Mutations in a nanobody designed against a Micrococcales YlxR domain-containing protein

The starting design is a nanobody (VHH) that rests all three of its CDR loops on a mostly helical surface of a YlxR domain-containing protein from Micrococcales. All structures and binding effects described here come from computation, and none has been measured.

Target sequence, which may be one domain of the protein: MVASGLRLKPIRTCVGCRQRDSVENLMRVVLVGNTIKINQDGNLPGRGAWFHESCSQLAIDRKGFQRALGATDLVEFEAWLRNKAENMLKSR

Starting nanobody: EVQLVESGGGLVQPGGSLTLSCAASGFTISKFLMAWYRQAPGKKRELVAGIYIIGITAYMDSVKGRFTISRDNAKNSVYLQMNSLRAEDTAVYYCATSYGGFSISNPSAYALWGQGTLVTVSS

Residues are numbered sequentially along each chain, without an antibody numbering scheme. In CDR1, Phe27, Lys31 and Phe32 together cover target Met88 and Leu89, while Leu33 meets target Gln57. In CDR2, Tyr52 lies against target Gln57, Leu58 and Asp61 and hydrogen-bonds to the aspartate. Ile53 touches target Ser54, and Ile54 touches target Cys17, Cys55 and Leu58.

In CDR3, Tyr99 sits on target Ala85, Phe102 on target Arg82 and Ile104 on target Asp61. The backbones of Gly101 and Phe102 hydrogen-bond to target Gln57, and that of Gly101 also to target Arg82. Each candidate mutates the best nanobody so far, called the incumbent, and is compared with it.

The first candidate is K31G, and the predicted verdict is neutral. Lys31 leans on target Met88, which glycine only grazes, and the contacts of binder Ile54 with target Cys17 and binder Tyr99 with target Ala85 also lapse. The lysine side chain therefore seems to contribute little on balance. The starting design remains the incumbent.

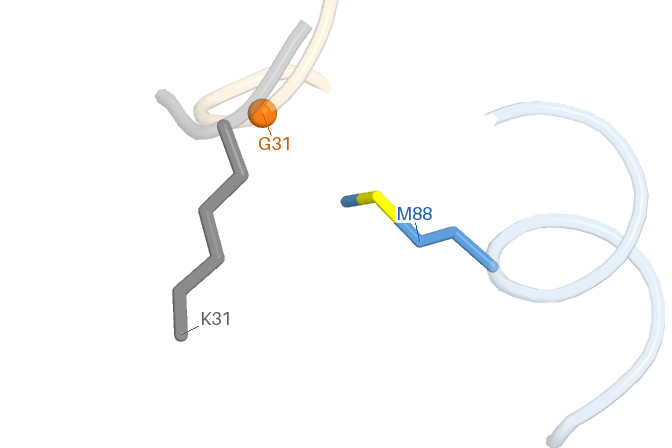
K31G beside target Met88, with the old side chain in gray, the new one in orange and the target in blue. Throughout, dashed lines are the polar contacts of just the one model drawn; the text follows the consensus of the predictions, so the two can differ.

For the F102W variant, the modelled strength of binding stays about the same. Tryptophan keeps both the backbone hydrogen bond to target Gln57 and the packing against target Arg82. The larger ring finds no new partner, and the mutation is not retained.

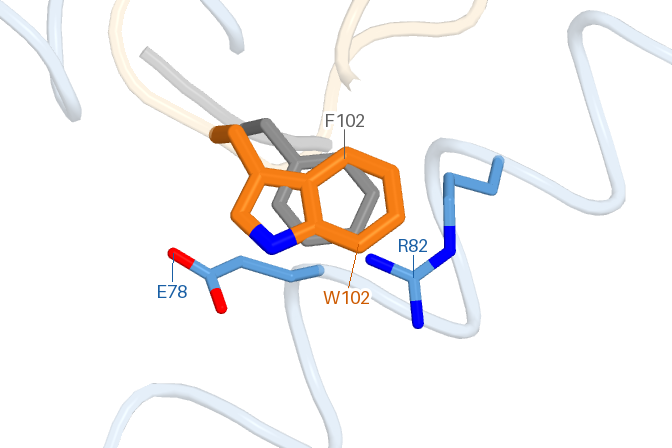
F102W with target Glu78 and Arg82.

Introducing Y99I brings a predicted improvement in binding. Where tyrosine rests on target Ala85, isoleucine reaches both Ala85 and Arg82, about one helical turn apart. A compact, branched side chain may fit this stretch of helix better than a long aromatic one. The Y99I design becomes the incumbent.

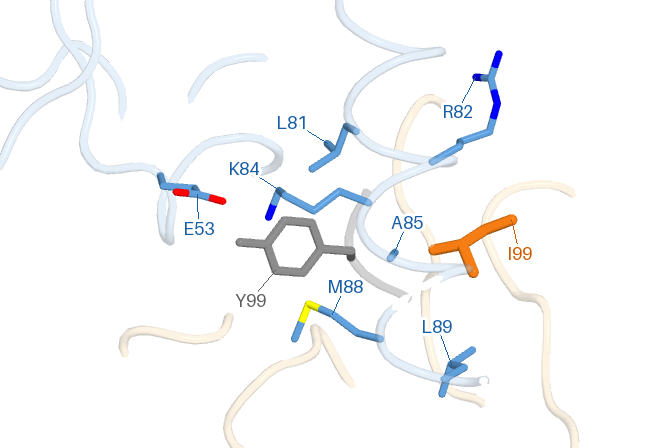
Y99I among target residues including Leu81, Arg82, Ala85, Met88 and Leu89.

The computed verdict on I54N is neutral. Isoleucine spans target Cys17, Cys55 and Leu58, whereas the polar asparagine keeps only Cys55. Nearby, binder Ile56 takes up the contact with target Cys17, which may offset the loss. The incumbent is unchanged.

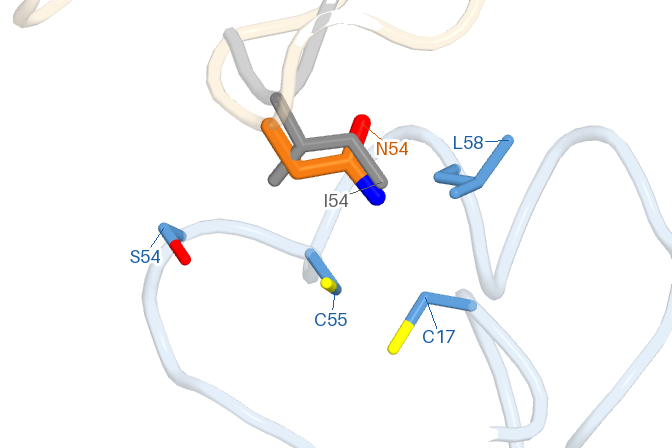
I54N with target Cys17, Ser54, Cys55 and Leu58.

For the I54N+A58Y variant, predicted binding grows stronger. Asn54 again touches only target Cys55, and binder position 58, in CDR2, has no stable contact with the target as either alanine or tyrosine. Since I54N alone is neutral, the gain points to A58Y, at least in the presence of Asn54. The contacts do not explain it, although an indirect effect on loop shape is possible. Both mutations join Y99I in the incumbent.

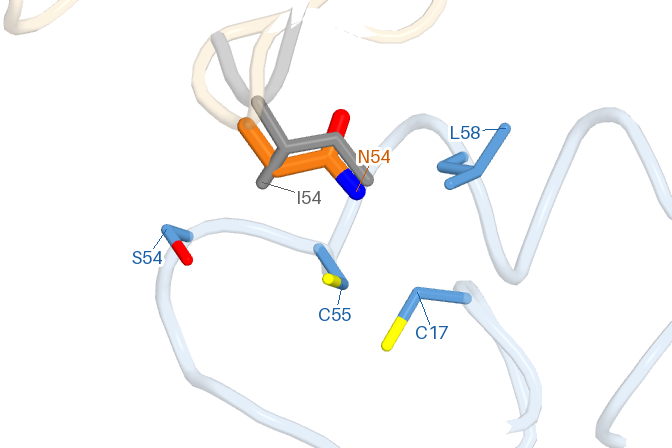
The I54N mutation of I54N+A58Y, with target Cys17, Ser54, Cys55 and Leu58.

Introducing F32W+I104Y produces a steep decline in expected binding. In the incumbent, Phe32 lies on a nonpolar patch formed by target Ala85, Met88 and Leu89, and Ile104 both touches target Asp61 and makes a backbone hydrogen bond to it. The candidate cannot be placed reliably on the target, so its contacts are unknown. Either larger side chain could crowd its site, but their effects cannot be separated, and the pair is dropped.

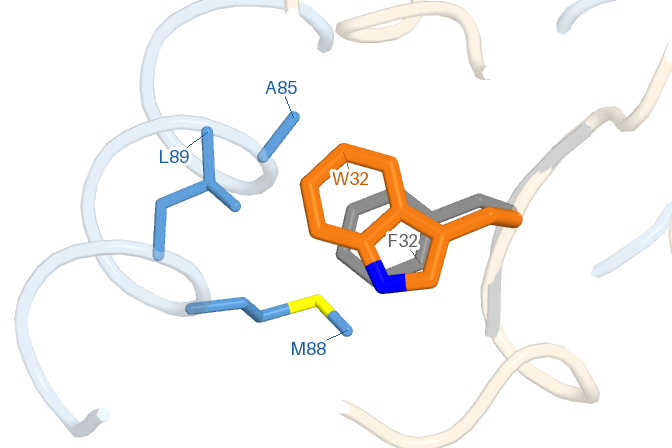
The F32W mutation of F32W+I104Y, with target Ala85, Met88 and Leu89.

The verdict on I53A is a large predicted loss. Ile53 presses against Ser54 in a target loop, and alanine scarcely reaches it. The bulk of isoleucine appears to matter, either for covering the serine or for supporting CDR2, and Ile53 stays.

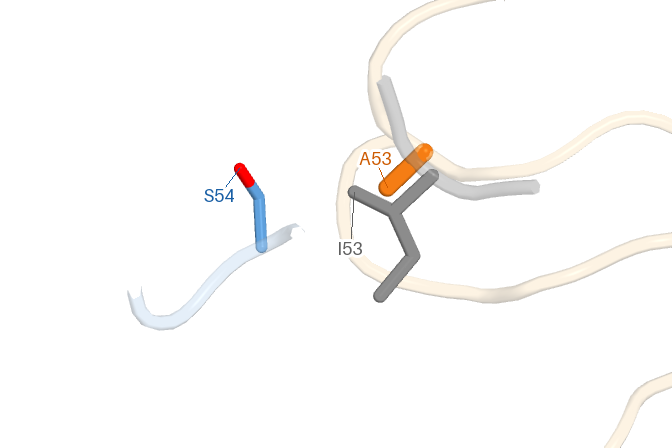
I53A with target Ser54.

For the G100L+I104R variant, computed binding strength shrinks sharply. Gly100 only skims target Gln57, Leu81 and Arg82, while leucine makes a firmer contact with Arg82. However, binder Gly101 loses its backbone hydrogen bond to that arginine, and Arg104 keeps neither of the isoleucine's interactions with target Asp61. Placing a positive charge near the aspartate thus yields no salt bridge here. Either mutation could be responsible, and neither is kept.

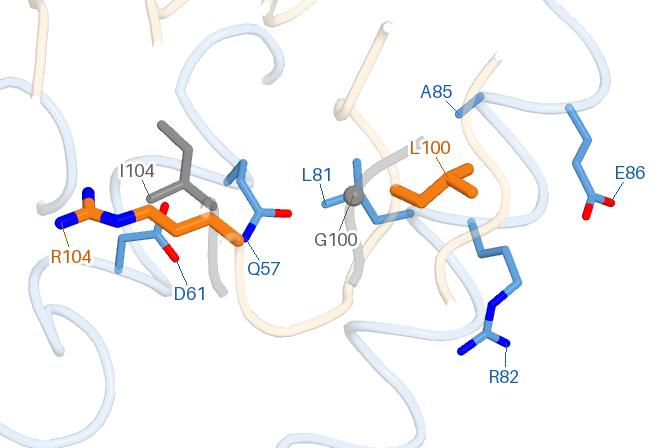
G100L+I104R with target Gln57, Asp61, Leu81, Arg82, Ala85 and Glu86.

Introducing N54Y+S103K leads to a severe decline in predicted binding. In the incumbent, Asn54 touches target Cys55, and Ser103 just brushes target Gln57 and Asp61. Both replacements are much larger, but the candidate has no dependable modelled position on the target, so the contacts cannot identify the cause. The incumbent stands.

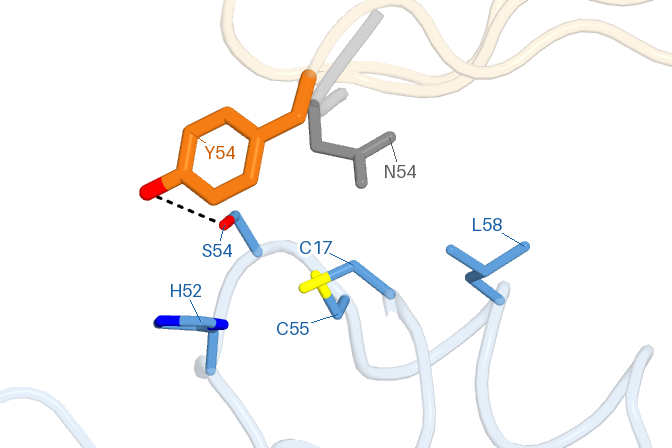
The N54Y mutation of N54Y+S103K, with target Cys17, His52, Ser54, Cys55 and Leu58.

On G100L alone, the computed verdict is a large loss. Here leucine makes only glancing contact with target Glu78, Arg82 and Ala85, and a new hydrogen bond from binder Ser103 to target Asp61 does not compensate. Both Leu100 candidates fare badly, suggesting that CDR3 needs the small size or backbone freedom of glycine, which is retained. G100L could account for the earlier paired loss, leaving the effect of I104R unresolved.

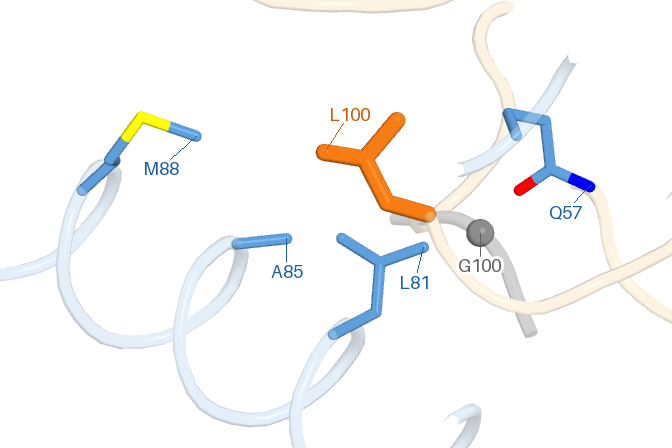
G100L with target Gln57, Leu81, Ala85 and Met88.

For the I56V variant, predicted binding persists at about the same strength. Ile56 contacts target Cys17 and Leu58, and valine, one carbon smaller, keeps just Leu58. The reach to target Cys17 appears dispensable, but the mutation offers no advantage and is not carried forward.

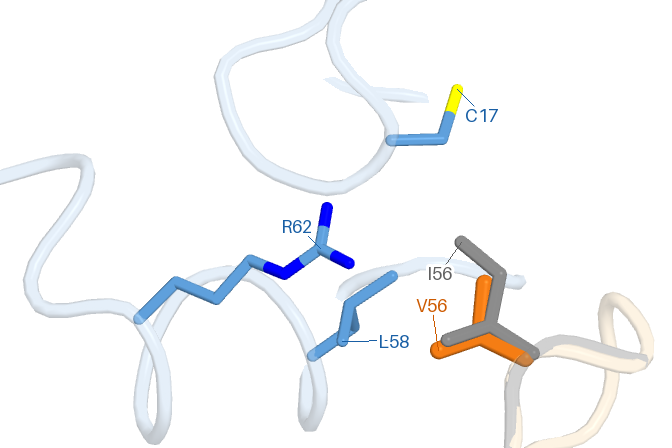
I56V with target Cys17, Leu58 and Arg62.

Introducing L33W causes a large decline in modelled binding. Leu33 makes only light contact with target Gln57 in the incumbent. Tryptophan engages the glutamine more closely, but binder Ile99 loses its contact with target Ala85. The bulky ring may gain its local contact by unsettling the fit of CDR3, and the candidate is set aside.

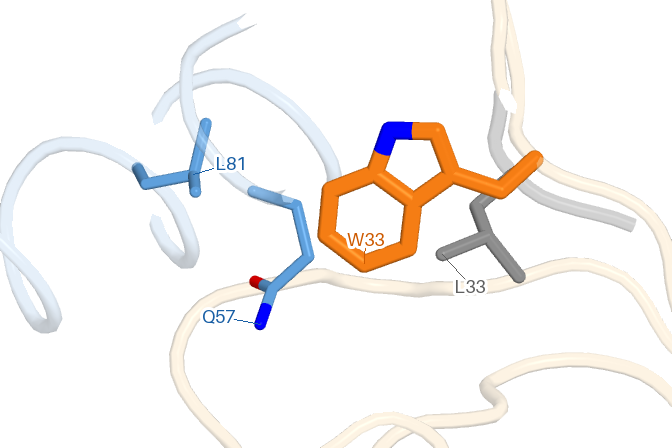
L33W with target Gln57 and Leu81.

The predicted verdict on I53N is a heavy loss. Asparagine still lies against target Ser54 and even adds a hydrogen bond to its backbone, while neighbouring binder Asn54 loses touch with target Cys55. Taken with I53A, this suggests that the position needs nonpolar bulk. The new hydrogen bond may not repay the cost of removing water from the amide. Ile53 is again retained.

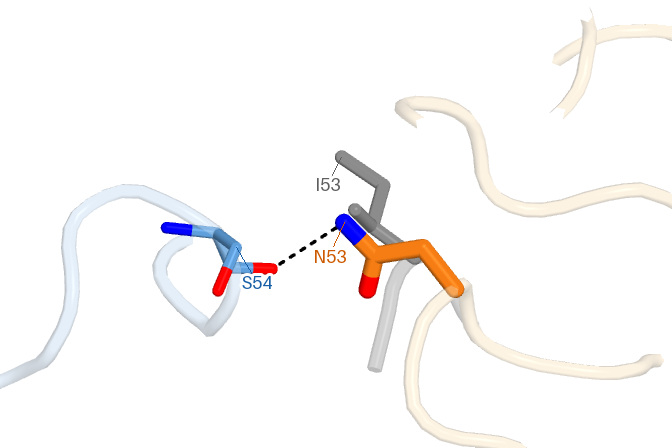
I53N with target Ser54.

For the I56P+I99R variant, expected binding strength falls greatly. Pro56 keeps target Leu58 but gives up Cys17. Ile99, which in this incumbent rests on target Ala85 and Glu86, becomes an arginine that lies along target Arg82 and forms a salt bridge with Glu86. Valine at 56 sheds the same Cys17 contact harmlessly, so likelier causes are proline's constraint on the backbone or the loss of nonpolar packing at 99. The pair does not distinguish between them and is discarded.

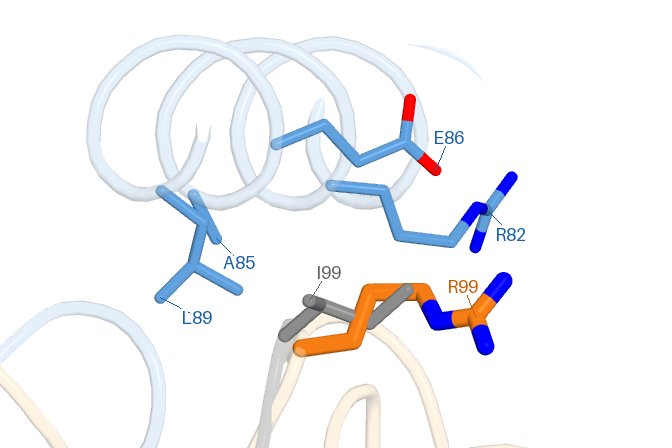
The I99R mutation of I56P+I99R, with target Arg82, Ala85, Glu86 and Leu89.

Introducing F102K gives an improvement in computed binding. Lysine preserves the backbone hydrogen bond to target Gln57, although the ring's packing on target Arg82 disappears, as does the bond from binder Gly101 to that arginine. These changes do not explain the gain. Longer-range attraction to an acidic residue such as target Glu78 is conceivable, but no salt bridge is seen. Together with the neutral F102W, the result suggests that an aromatic ring is unnecessary here. F102K enters the incumbent.

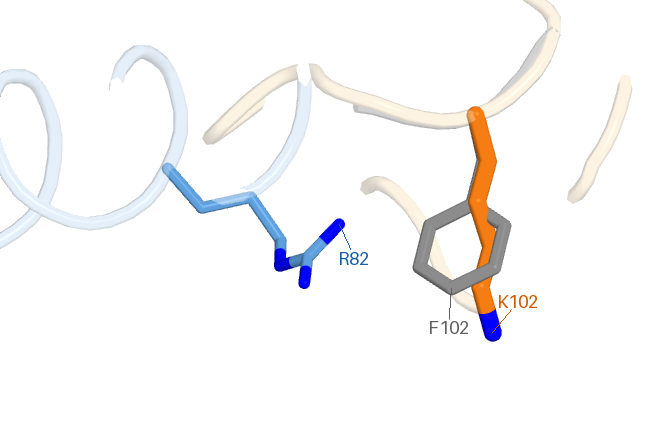
F102K with target Arg82.

The verdict on I56Y+I99R is a large predicted loss. The mutations replace the isoleucines that cover target Cys17 and Leu58 (position 56) and target Ala85 and Glu86 (position 99), and no trustworthy arrangement of the complex emerges. Both candidates containing Arg99 do poorly, which casts suspicion on it, but each also alters position 56. The incumbent is kept.

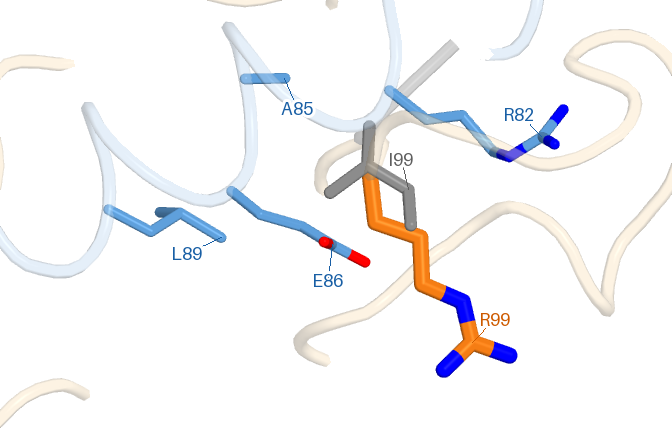
The I99R mutation of I56Y+I99R, laid onto the incumbent's pose, with target Arg82, Ala85, Glu86 and Leu89.

The best design overall is I54N+A58Y+Y99I+F102K. It is predicted to bind far better than the starting nanobody, and its interface is modelled with confidence.

Final nanobody: EVQLVESGGGLVQPGGSLTLSCAASGFTISKFLMAWYRQAPGKKRELVAGIYINGITYYMDSVKGRFTISRDNAKNSVYLQMNSLRAEDTAVYYCATSIGGKSISNPSAYALWGQGTLVTVSS

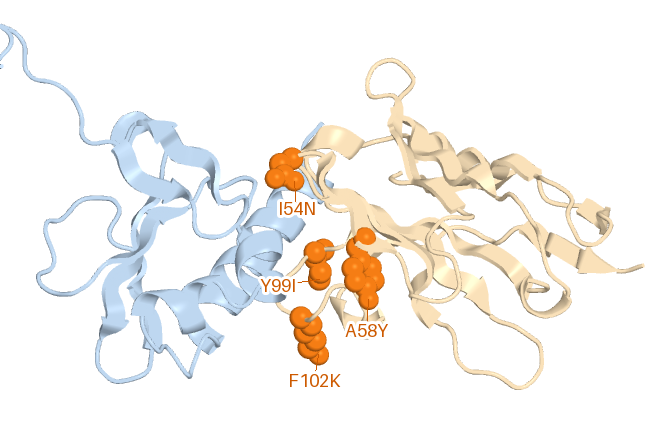
The whole final complex, with the target in pale blue, the binder in pale orange and the side chains that differ from the start as orange spheres.

Against this target, the predictions favor nonpolar cover for the helix bearing Ala85, Met88 and Leu89. Binder Phe27 and Phe32 supply it along with isoleucine at 99, which is preferred to tyrosine. In CDR2, the favored design keeps Tyr52, never varied here, against target Gln57, Leu58 and Asp61, and a bulky nonpolar Ile53 on target Ser54. Either isoleucine or valine serves at binder position 56. Asparagine is tolerated at 54 and is beneficial when paired with tyrosine at 58.

In CDR3, the predictions favor glycine at 100 and a backbone that hydrogen-bonds to target Gln57 through positions 101 and 102 and to target Asp61 through Ile104. Lysine is preferred to phenylalanine at 102. The final model also shows a salt bridge from framework Glu1 to target Arg92, whose contribution is untested.

The predictions argue against alanine or asparagine at binder position 53, leucine at 100 and tryptophan at 33. F32W+I104Y, N54Y+S103K, and I99R with proline or tyrosine at 56 are disfavored as pairs, with no single mutation shown to be at fault. An added hydrogen bond or salt bridge accompanies several large predicted losses, so a new polar contact is best judged by how well the surrounding fit survives.